Shaping a nanobody interface on a lactococcal DUF956 protein

The surface covered by this nanobody combines a strand and its adjoining loop, a helical face, and a second short strand. It mixes hydrophobic side chains with several positively charged ones, and belongs to a DUF956 family protein from Lactococcus sp. NH2-7C. All structures and outcomes described here come from computational prediction, and none has been measured in the laboratory.

Target sequence, possibly a single domain of the protein: MELTAAASALIGAAVSGKLELGDEGFVFHYGKQNGGSSLFFAWSEIDKLELSISFRGRLKKIFAVFVRGNVFRFTSDEVSPILKLMRERIGSSKMIRARNLFSPFVIFGK

Starting nanobody: EVQLVESGGGLVQAGGSLRLSCVASGITVDTAILAWYRQPPGNERDWVATIVFEKTFYADSVKGRFTVSRDNAKNTLYLQMNSLEPEDTATYYCWDQDNEIWGQGTLVTVSS

Predicted starting complex, target first:
Amino acid sequence: MELTAAASALIGAAVSGKLELGDEGFVFHYGKQNGGSSLFFAWSEIDKLELSISFRGRLKKIFAVFVRGNVFRFTSDEVSPILKLMRERIGSSKMIRARNLFSPFVIFGK
Amino acid sequence: EVQLVESGGGLVQAGGSLRLSCVASGITVDTAILAWYRQPPGNERDWVATIVFEKTFYADSVKGRFTVSRDNAKNTLYLQMNSLEPEDTATYYCWDQDNEIWGQGTLVTVSS
Repeated sequence: MELTAAASALIGAAVSGKLELGDEGFVFHYGKQNGGSSLFFAWSEIDKLELSISFRGRLKKIFAVFVRGNVFRFTSDEVSPILKLMRERIGSSKMIRARNLFSPFVIFGK
Repeated sequence: EVQLVESGGGLVQAGGSLRLSCVASGITVDTAILAWYRQPPGNERDWVATIVFEKTFYADSVKGRFTVSRDNAKNTLYLQMNSLEPEDTATYYCWDQDNEIWGQGTLVTVSS
């Protein structure tokens, strides 16, 4: 386990939890302690990761992970160290710019 | 303490080129989320470019003319500006997102 960070996932609504990044992939833990739920994402199964830049040039705290034809969106105040670690695991070629740059005026999940 | 120091500004004729430098201390340029902004005389600060690792993002007005790069050994961010136009006249600022620290700025004047 290399990094633990507070994060939210956008699953219909924002669900608060923690990201735990490790050697094989990362886990999103959410729900109540001891009886919570988790989602696991193996590094080898990640197709790509989308970064978003605001109209004012800021890297947004939201990123999208594409896995087996599905997309999972996360937010974190720790987006910088999270993305650094993910780059080391999946490589820069899989980290791409989000296609919908025209939506700086629409904030999904904040 | 994080510090950013821009340099390389000056007077250049339209169509010319200039390279700006932003020397960082207190952060590692390789992993930082860094950006260039510019403030034309009498106007608001406008976004120019952002770099996240090896990925670069540019404002439409500078695409194809400006290039951001890093020299990790010198802990320095660069802005290569080509095909300069009078509208590029501004004070250029380097910015670190995580610490919200600005440099002092370097003035670029593009004459006709």

Residues are numbered sequentially along each chain, without an antibody numbering scheme. In the starting model, the binder's CDR2 lies across the target's strands and reaches the helical face, where binder F53 meets target L83, K84, R87 and M95. CDR1 also touches that face, while CDR3 and framework residues Y37 and W47 gather around the target loop from R56 to L59. Each variant carries one mutation in the nanobody and is compared with the template, the best design up to that point.

Variant F57Y, in CDR2, is predicted to be strongly affinity-enhancing. The phenylalanine rests against target I53 and R97, and tyrosine keeps both contacts while also reaching target L51. Binder T31 and W47 lose contact with target K84 and I53, respectively. The added hydroxyl probably helps by extending the ring's reach and giving it a polar tip. F57Y becomes the template.

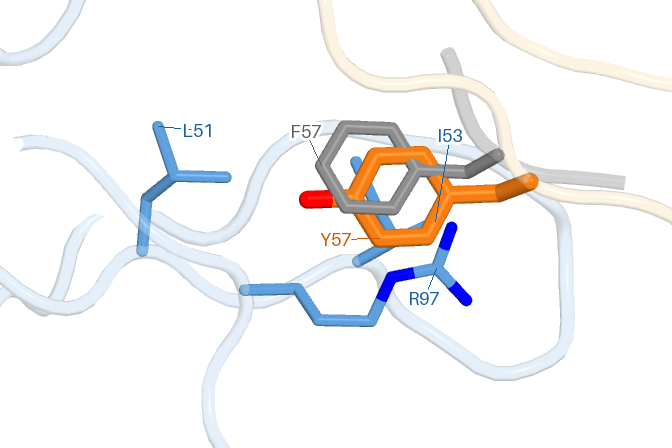
F57Y beside target L51, I53 and R97, with the old side chain in gray, the new one in orange and target residues in blue. Throughout, dashed lines are the polar contacts of just the one model drawn; the description keeps to bonds found in a majority of the models.

Judged against the template, Q97R in CDR3 confers greatly diminished predicted binding. The glutamine lies against target R58 and L59 and hydrogen bonds to the L59 backbone. With arginine, the nanobody cannot be placed reliably on the target. Repulsion is a likely cause, since the mutation brings a positive charge next to target R58. The glutamine stays.

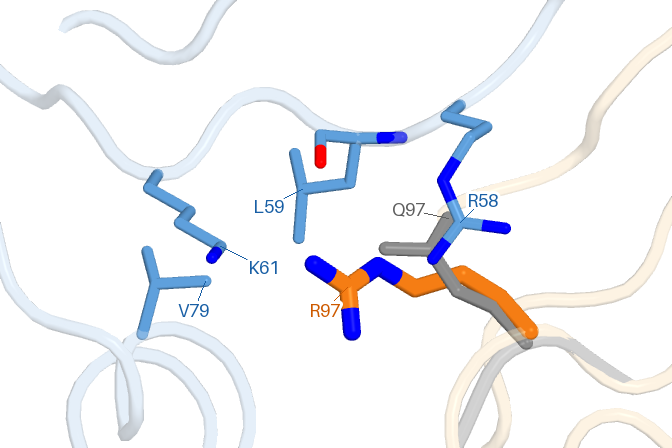
Q97R, overlaid on the template's pose, near target R58, L59, K61 and V79.

In silico, the affinity of the CDR2 variant T56L is on par with the template's. The threonine hydrogen bonds to target R97 through its backbone, whereas the leucine only grazes that residue. Binder W47 and T50 gain contact with target I53, and binder V52 with target L59. These gains may offset the lost bond, but the mutation is not kept.

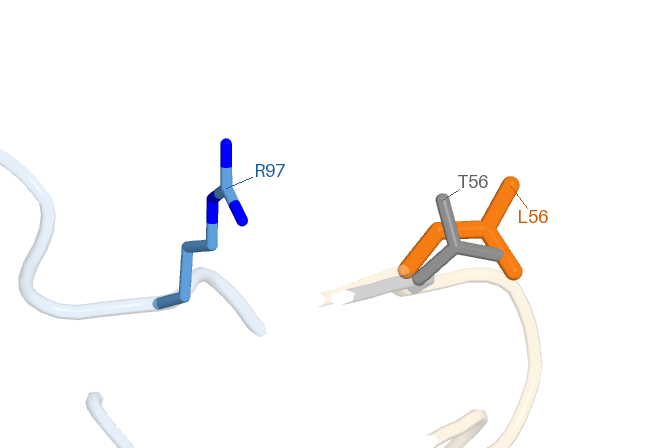
T56L next to target R97.

Variant F53V, also in CDR2, is predicted to be strongly affinity-lowering. The phenylalanine ring sits among target L83 and M95 and the long side chains of K84 and R87, whose hydrocarbon portions offer additional nonpolar surface. The valine variant has no dependable modelled position, presumably because so short a side chain leaves much of this patch uncovered. The template is unchanged.

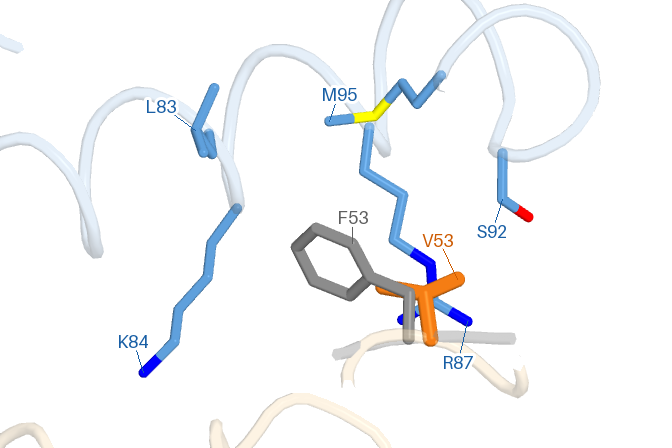
F53V, overlaid on the template's pose, among target L83, K84, R87, S92 and M95.

Compared with the template, F53L confers diminished predicted binding. Leucine touches the same target residues as phenylalanine. Elsewhere, binder T31 meets target K84, binder V52 meets target L59, and binder K55 hydrogen bonds to the backbone of target S92. The contacts alone therefore do not explain the decline, although a broad, flat ring may fit more snugly than a branched chain. Phenylalanine is retained.

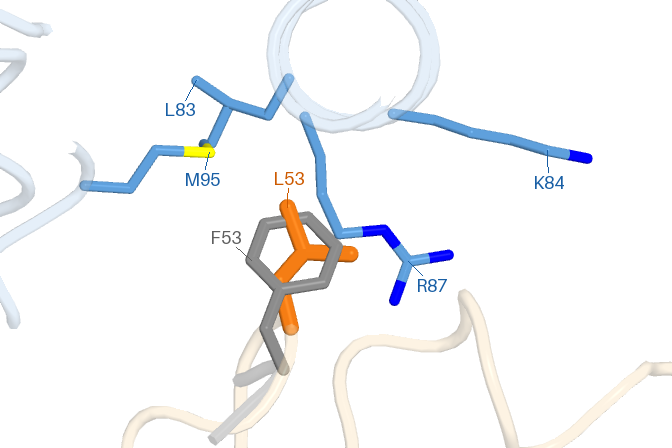
F53L among target L83, K84, R87 and M95.

The computed affinity of I33Q, in CDR1, falls far below the template's. The isoleucine lies against target L59 and S80, linking the loop to the helical face. With glutamine, the prediction settles on no trustworthy arrangement. A polar amide is probably a poor partner for the target's leucine, and the mutation is discarded.

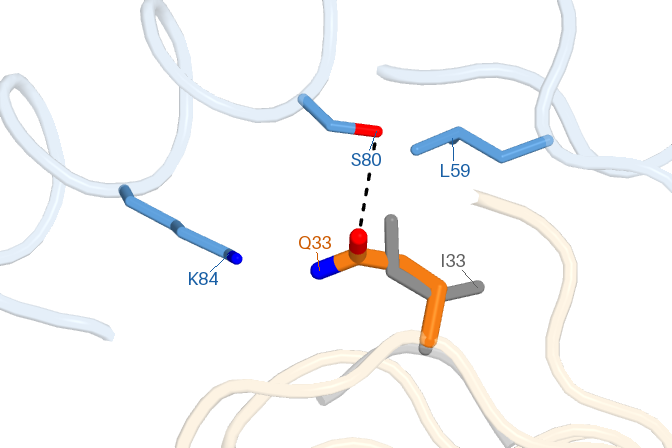
I33Q near target L59, S80 and K84.

Variant D30F, in CDR1, is modelled as strongly affinity-lowering. The aspartate forms a salt bridge with target R87, while phenylalanine merely rests against it. Binder W47 gains contact with target I53, but binder K55 loses its hydrogen bond to the backbone of target M95. The result suggests that nonpolar contact cannot replace the charge pair here, and the aspartate stays.

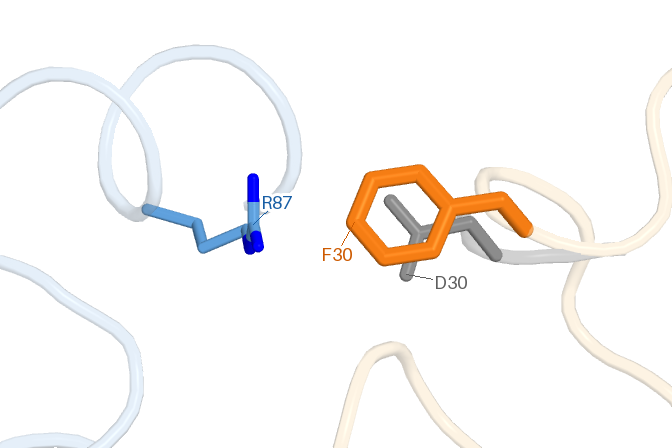
D30F beside target R87.

Relative to the template, T50S in CDR2 confers much weaker predicted binding. The threonine hydrogen bonds to the backbone of target G57. Serine also has a hydroxyl, yet the variant cannot be positioned with confidence. The hydrogen bond alone does not account for this; threonine's methyl group may orient the hydroxyl or fill space beside it. Threonine is kept.

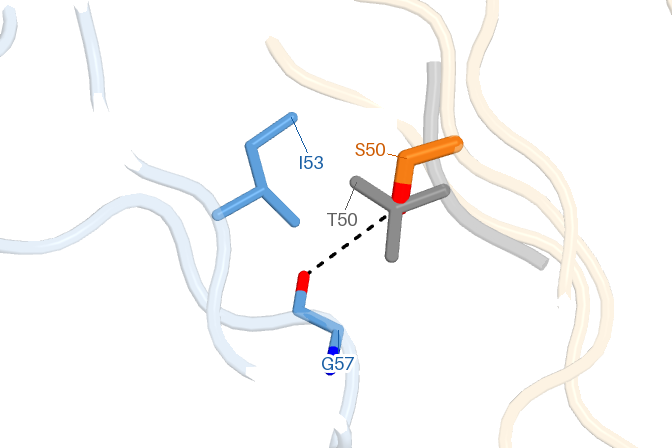
T50S near target I53 and G57.

In silico, the affinity of V52M, in CDR2, declines sharply from that of the template. The valine makes only glancing contact with target L51 and I53, and the methionine variant yields no reliable complex. Light contact need not mean spare room: the longer chain may crowd the interface or disturb the shape of CDR2. The template keeps its valine.

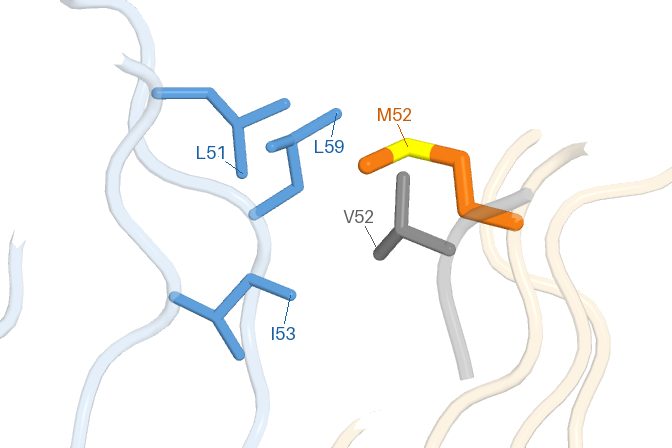
V52M near target L51, I53 and L59.

Variant Y57H is predicted to be strongly affinity-lowering. The tyrosine spans target L51, I53 and R97, whereas histidine leaves the binding arrangement uncertain. Its ring is smaller and more polar, and probably covers the target's hydrophobic side chains poorly. The mutation is set aside.

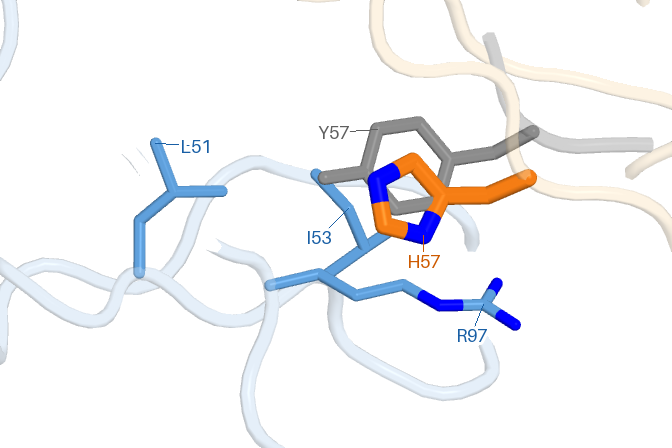
Y57H near target L51, I53 and R97.

Judged against the template, Y57I confers greatly diminished predicted binding. Again the tyrosine's contacts give way to a complex that cannot be modelled with confidence. Isoleucine is hydrophobic but short and branched, so hydrophobicity alone appears insufficient. The position seems to need the reach and flat face of a sizeable aromatic ring, and tyrosine remains.

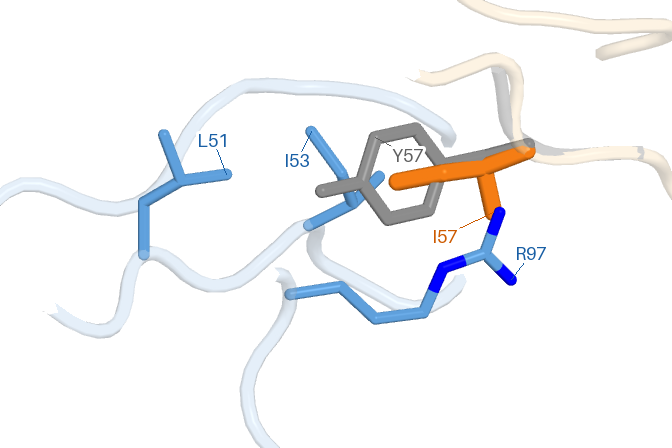
Y57I, overlaid on the template's pose, near target L51, I53 and R97.

The computed affinity of K55V, in CDR2, rises far above the template's. The lysine hydrogen bonds to the backbone of target M95, whereas valine nestles against the strand formed by target M95, I96 and R97. Binder T31, W47 and V52 gain contact with target K84, I53 and L59, respectively, while binder E54 loses its hydrogen bond to target S92. The benefit plausibly comes from close nonpolar contact and the removal of a positive charge near target R97. K55V joins F57Y in the template.

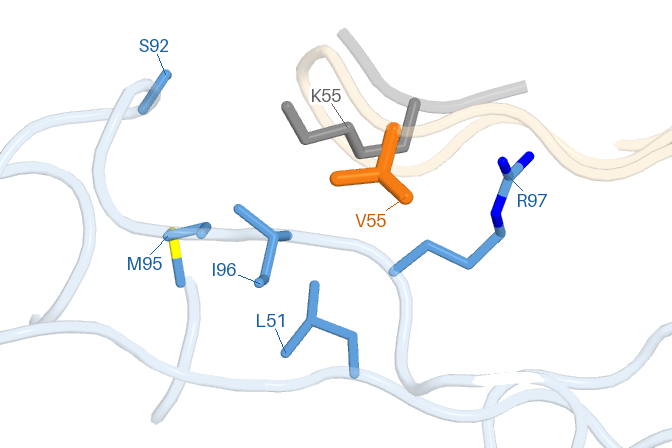
K55V among target L51, S92, M95, I96 and R97.

Variant Y57W is predicted to be affinity-enhancing. In the current template, the tyrosine touches target I53 and R97 and hydrogen bonds to the backbone of target L51. Tryptophan gives up that bond but lies against target L51, S52, I53 and R97. Its larger ring system seems to cover enough extra surface to outweigh the loss, in keeping with a preference for large aromatics here. The template now carries V55 and W57.

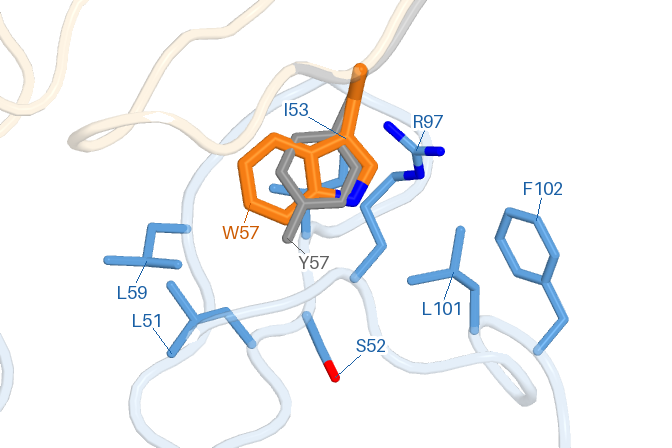
Y57W with target L51, S52, I53, R97 and neighboring residues.

Compared with this template, W95E in CDR3 confers essentially no change in predicted binding. The tryptophan leans against target R58, and glutamate forms a salt bridge with it instead. Binder Q97 gains hydrogen bonds with target G57 and R58 but loses its nonpolar contact with L59. Binder V52 shifts from target L59 to L51, and binder T31 leaves target K84. The arginine apparently accepts either an aromatic or an acidic partner, and tryptophan is retained.

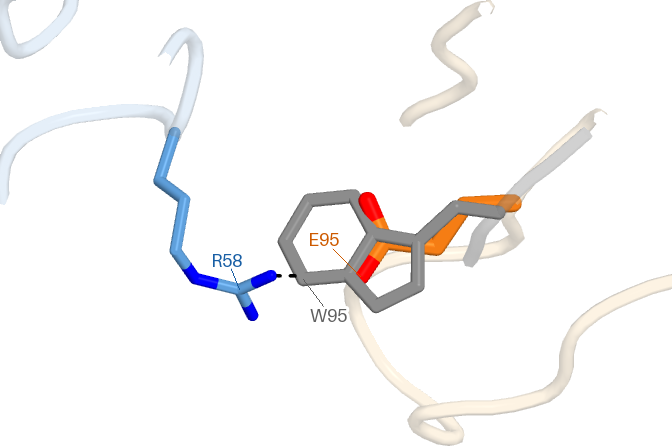
W95E beside target R58.

In silico, the affinity of T31D, in CDR1, is level with the template's. Both side chains rest against target K84, and the aspartate forms no salt bridge with it. The backbone of binder D30 gains a hydrogen bond to target R87, to no evident advantage. An acid placed near a lysine does not necessarily pair with it, and the mutation is not adopted.

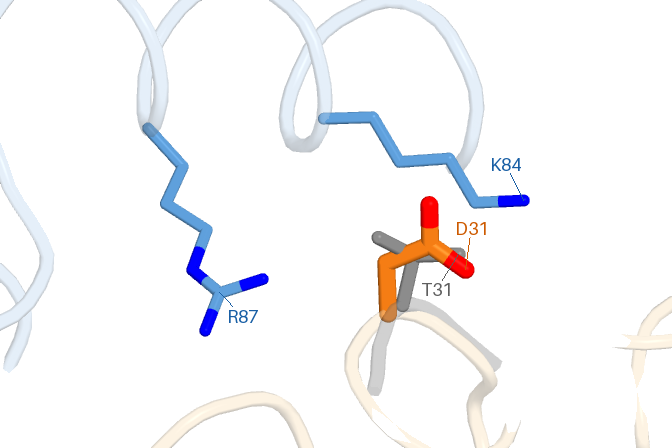
T31D near target K84 and R87.

Variant F53V, now made in the template containing V55 and W57, is modelled as affinity-lowering. Valine still touches target L83, R87 and M95 but loses K84, which also loses its salt bridge with binder D98. Binder E54 pairs with target R87, and binder V55 and W57 reach target L51 and L59, respectively. The decline is milder than before, perhaps because the other CDR2 residues now hold the nanobody in place. Phenylalanine again stays.

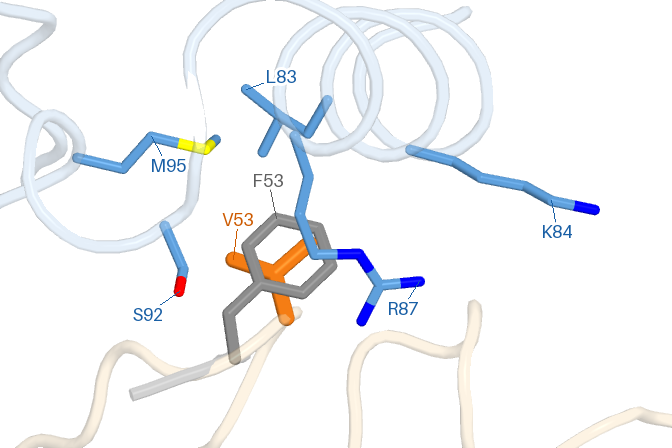
F53V among target L83, K84, R87, S92 and M95.

Relative to the template, I33D confers diminished predicted binding. Aspartate hydrogen bonds to target S80 but gives up the isoleucine's contact with target L59. The salt bridge between binder D98 and target K84 also disappears. Binder V55 gains contact with target L51, and framework R70 no longer lies near the like charge of target R87, but neither change makes up the difference. As with glutamine, a polar group seems ill suited to this position, and isoleucine is kept.

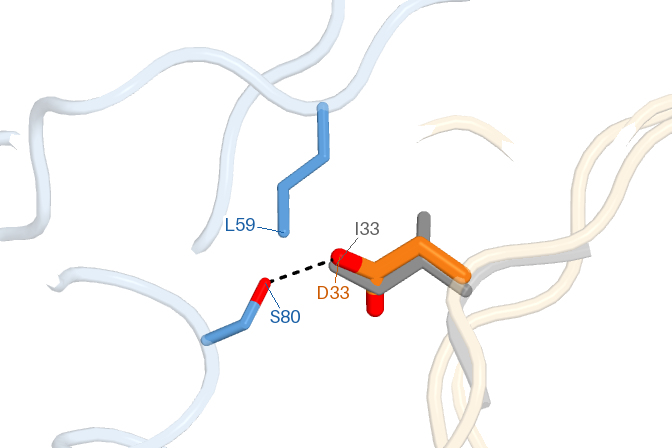
I33D near target L59 and S80.

The computed affinity of E100D, in CDR3, is on par with the template's. Glutamate forms a salt bridge with target R58, while the shorter aspartate makes no consistent contact with the target. This bridge thus appears to contribute little, possibly because water competes for both charges. The template is unchanged.

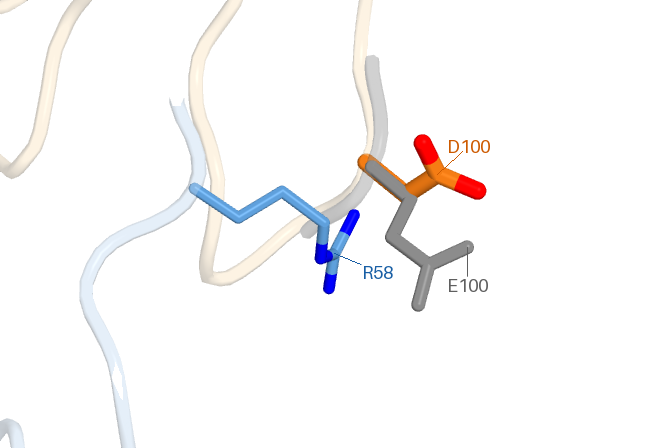
E100D near target R58.

Variant Q97W is predicted to be affinity-preserving. Tryptophan keeps the glutamine's contacts with target R58 and L59, including the hydrogen bond to the L59 backbone, and extends to target K61, V79 and S80. Binder V52 shifts from target L59 to L51, and binder R70 is no longer close to target R87. The wider contact brings no clear gain, but the tolerance of bulk suggests that charge was the difficulty with arginine. The mutation is not carried forward.

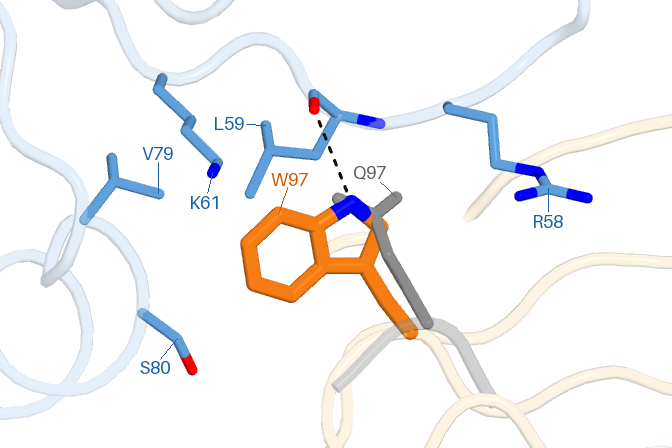
Q97W among target R58, L59, K61, V79 and S80.

The best design overall differs from the starting nanobody by K55V and F57W, the latter reached by way of tyrosine. Its interface is modelled with confidence, and its predicted binding is far stronger than at the start.

Final nanobody: EVQLVESGGGLVQAGGSLRLSCVASGITVDTAILAWYRQPPGNERDWVATIVFEVTWYADSVKGRFTVSRDNAKNTLYLQMNSLEPEDTATYYCWDQDNEIWGQGTLVTVSS

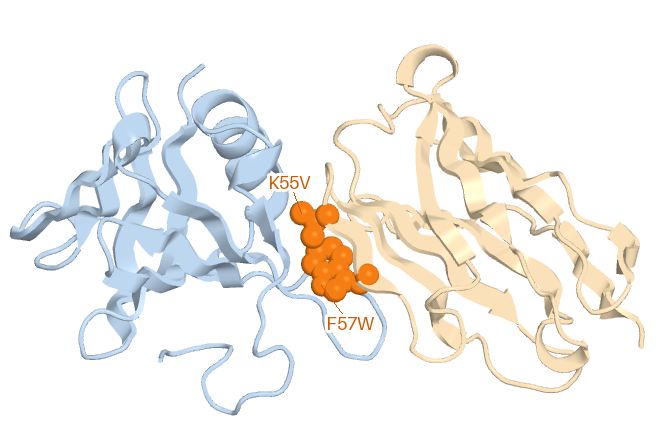
The final complex, with the target in pale blue, the binder in pale orange and the side chains that differ from the start as orange spheres.

Against this target, the predictions favor an interface carried mainly by hydrophobic residues in CDR2. Binder position 57 does best with a large aromatic, especially tryptophan, across target L51, S52, I53 and R97. Position 55 favors valine over lysine beside the target strand from M95 to R97, and position 53 favors phenylalanine among target L83, K84, R87 and M95. Around this core, the predictions favor keeping the compact V52, the hydrophobic I33 against target L59, T50 at the backbone of target G57, and the acidic D30 opposite target R87. Position 97 suits an uncharged side chain that can hydrogen bond to the backbone of target L59.

Binder positions 31, 56, 95 and 100 tolerate the replacements tried, without predicted gain. The changes to avoid, on these predictions, are smaller side chains at binder positions 50, 53 and 57, a longer one at 52, polar ones at 33, loss of the acid at 30, and a positive charge at 97 beside the target's R58.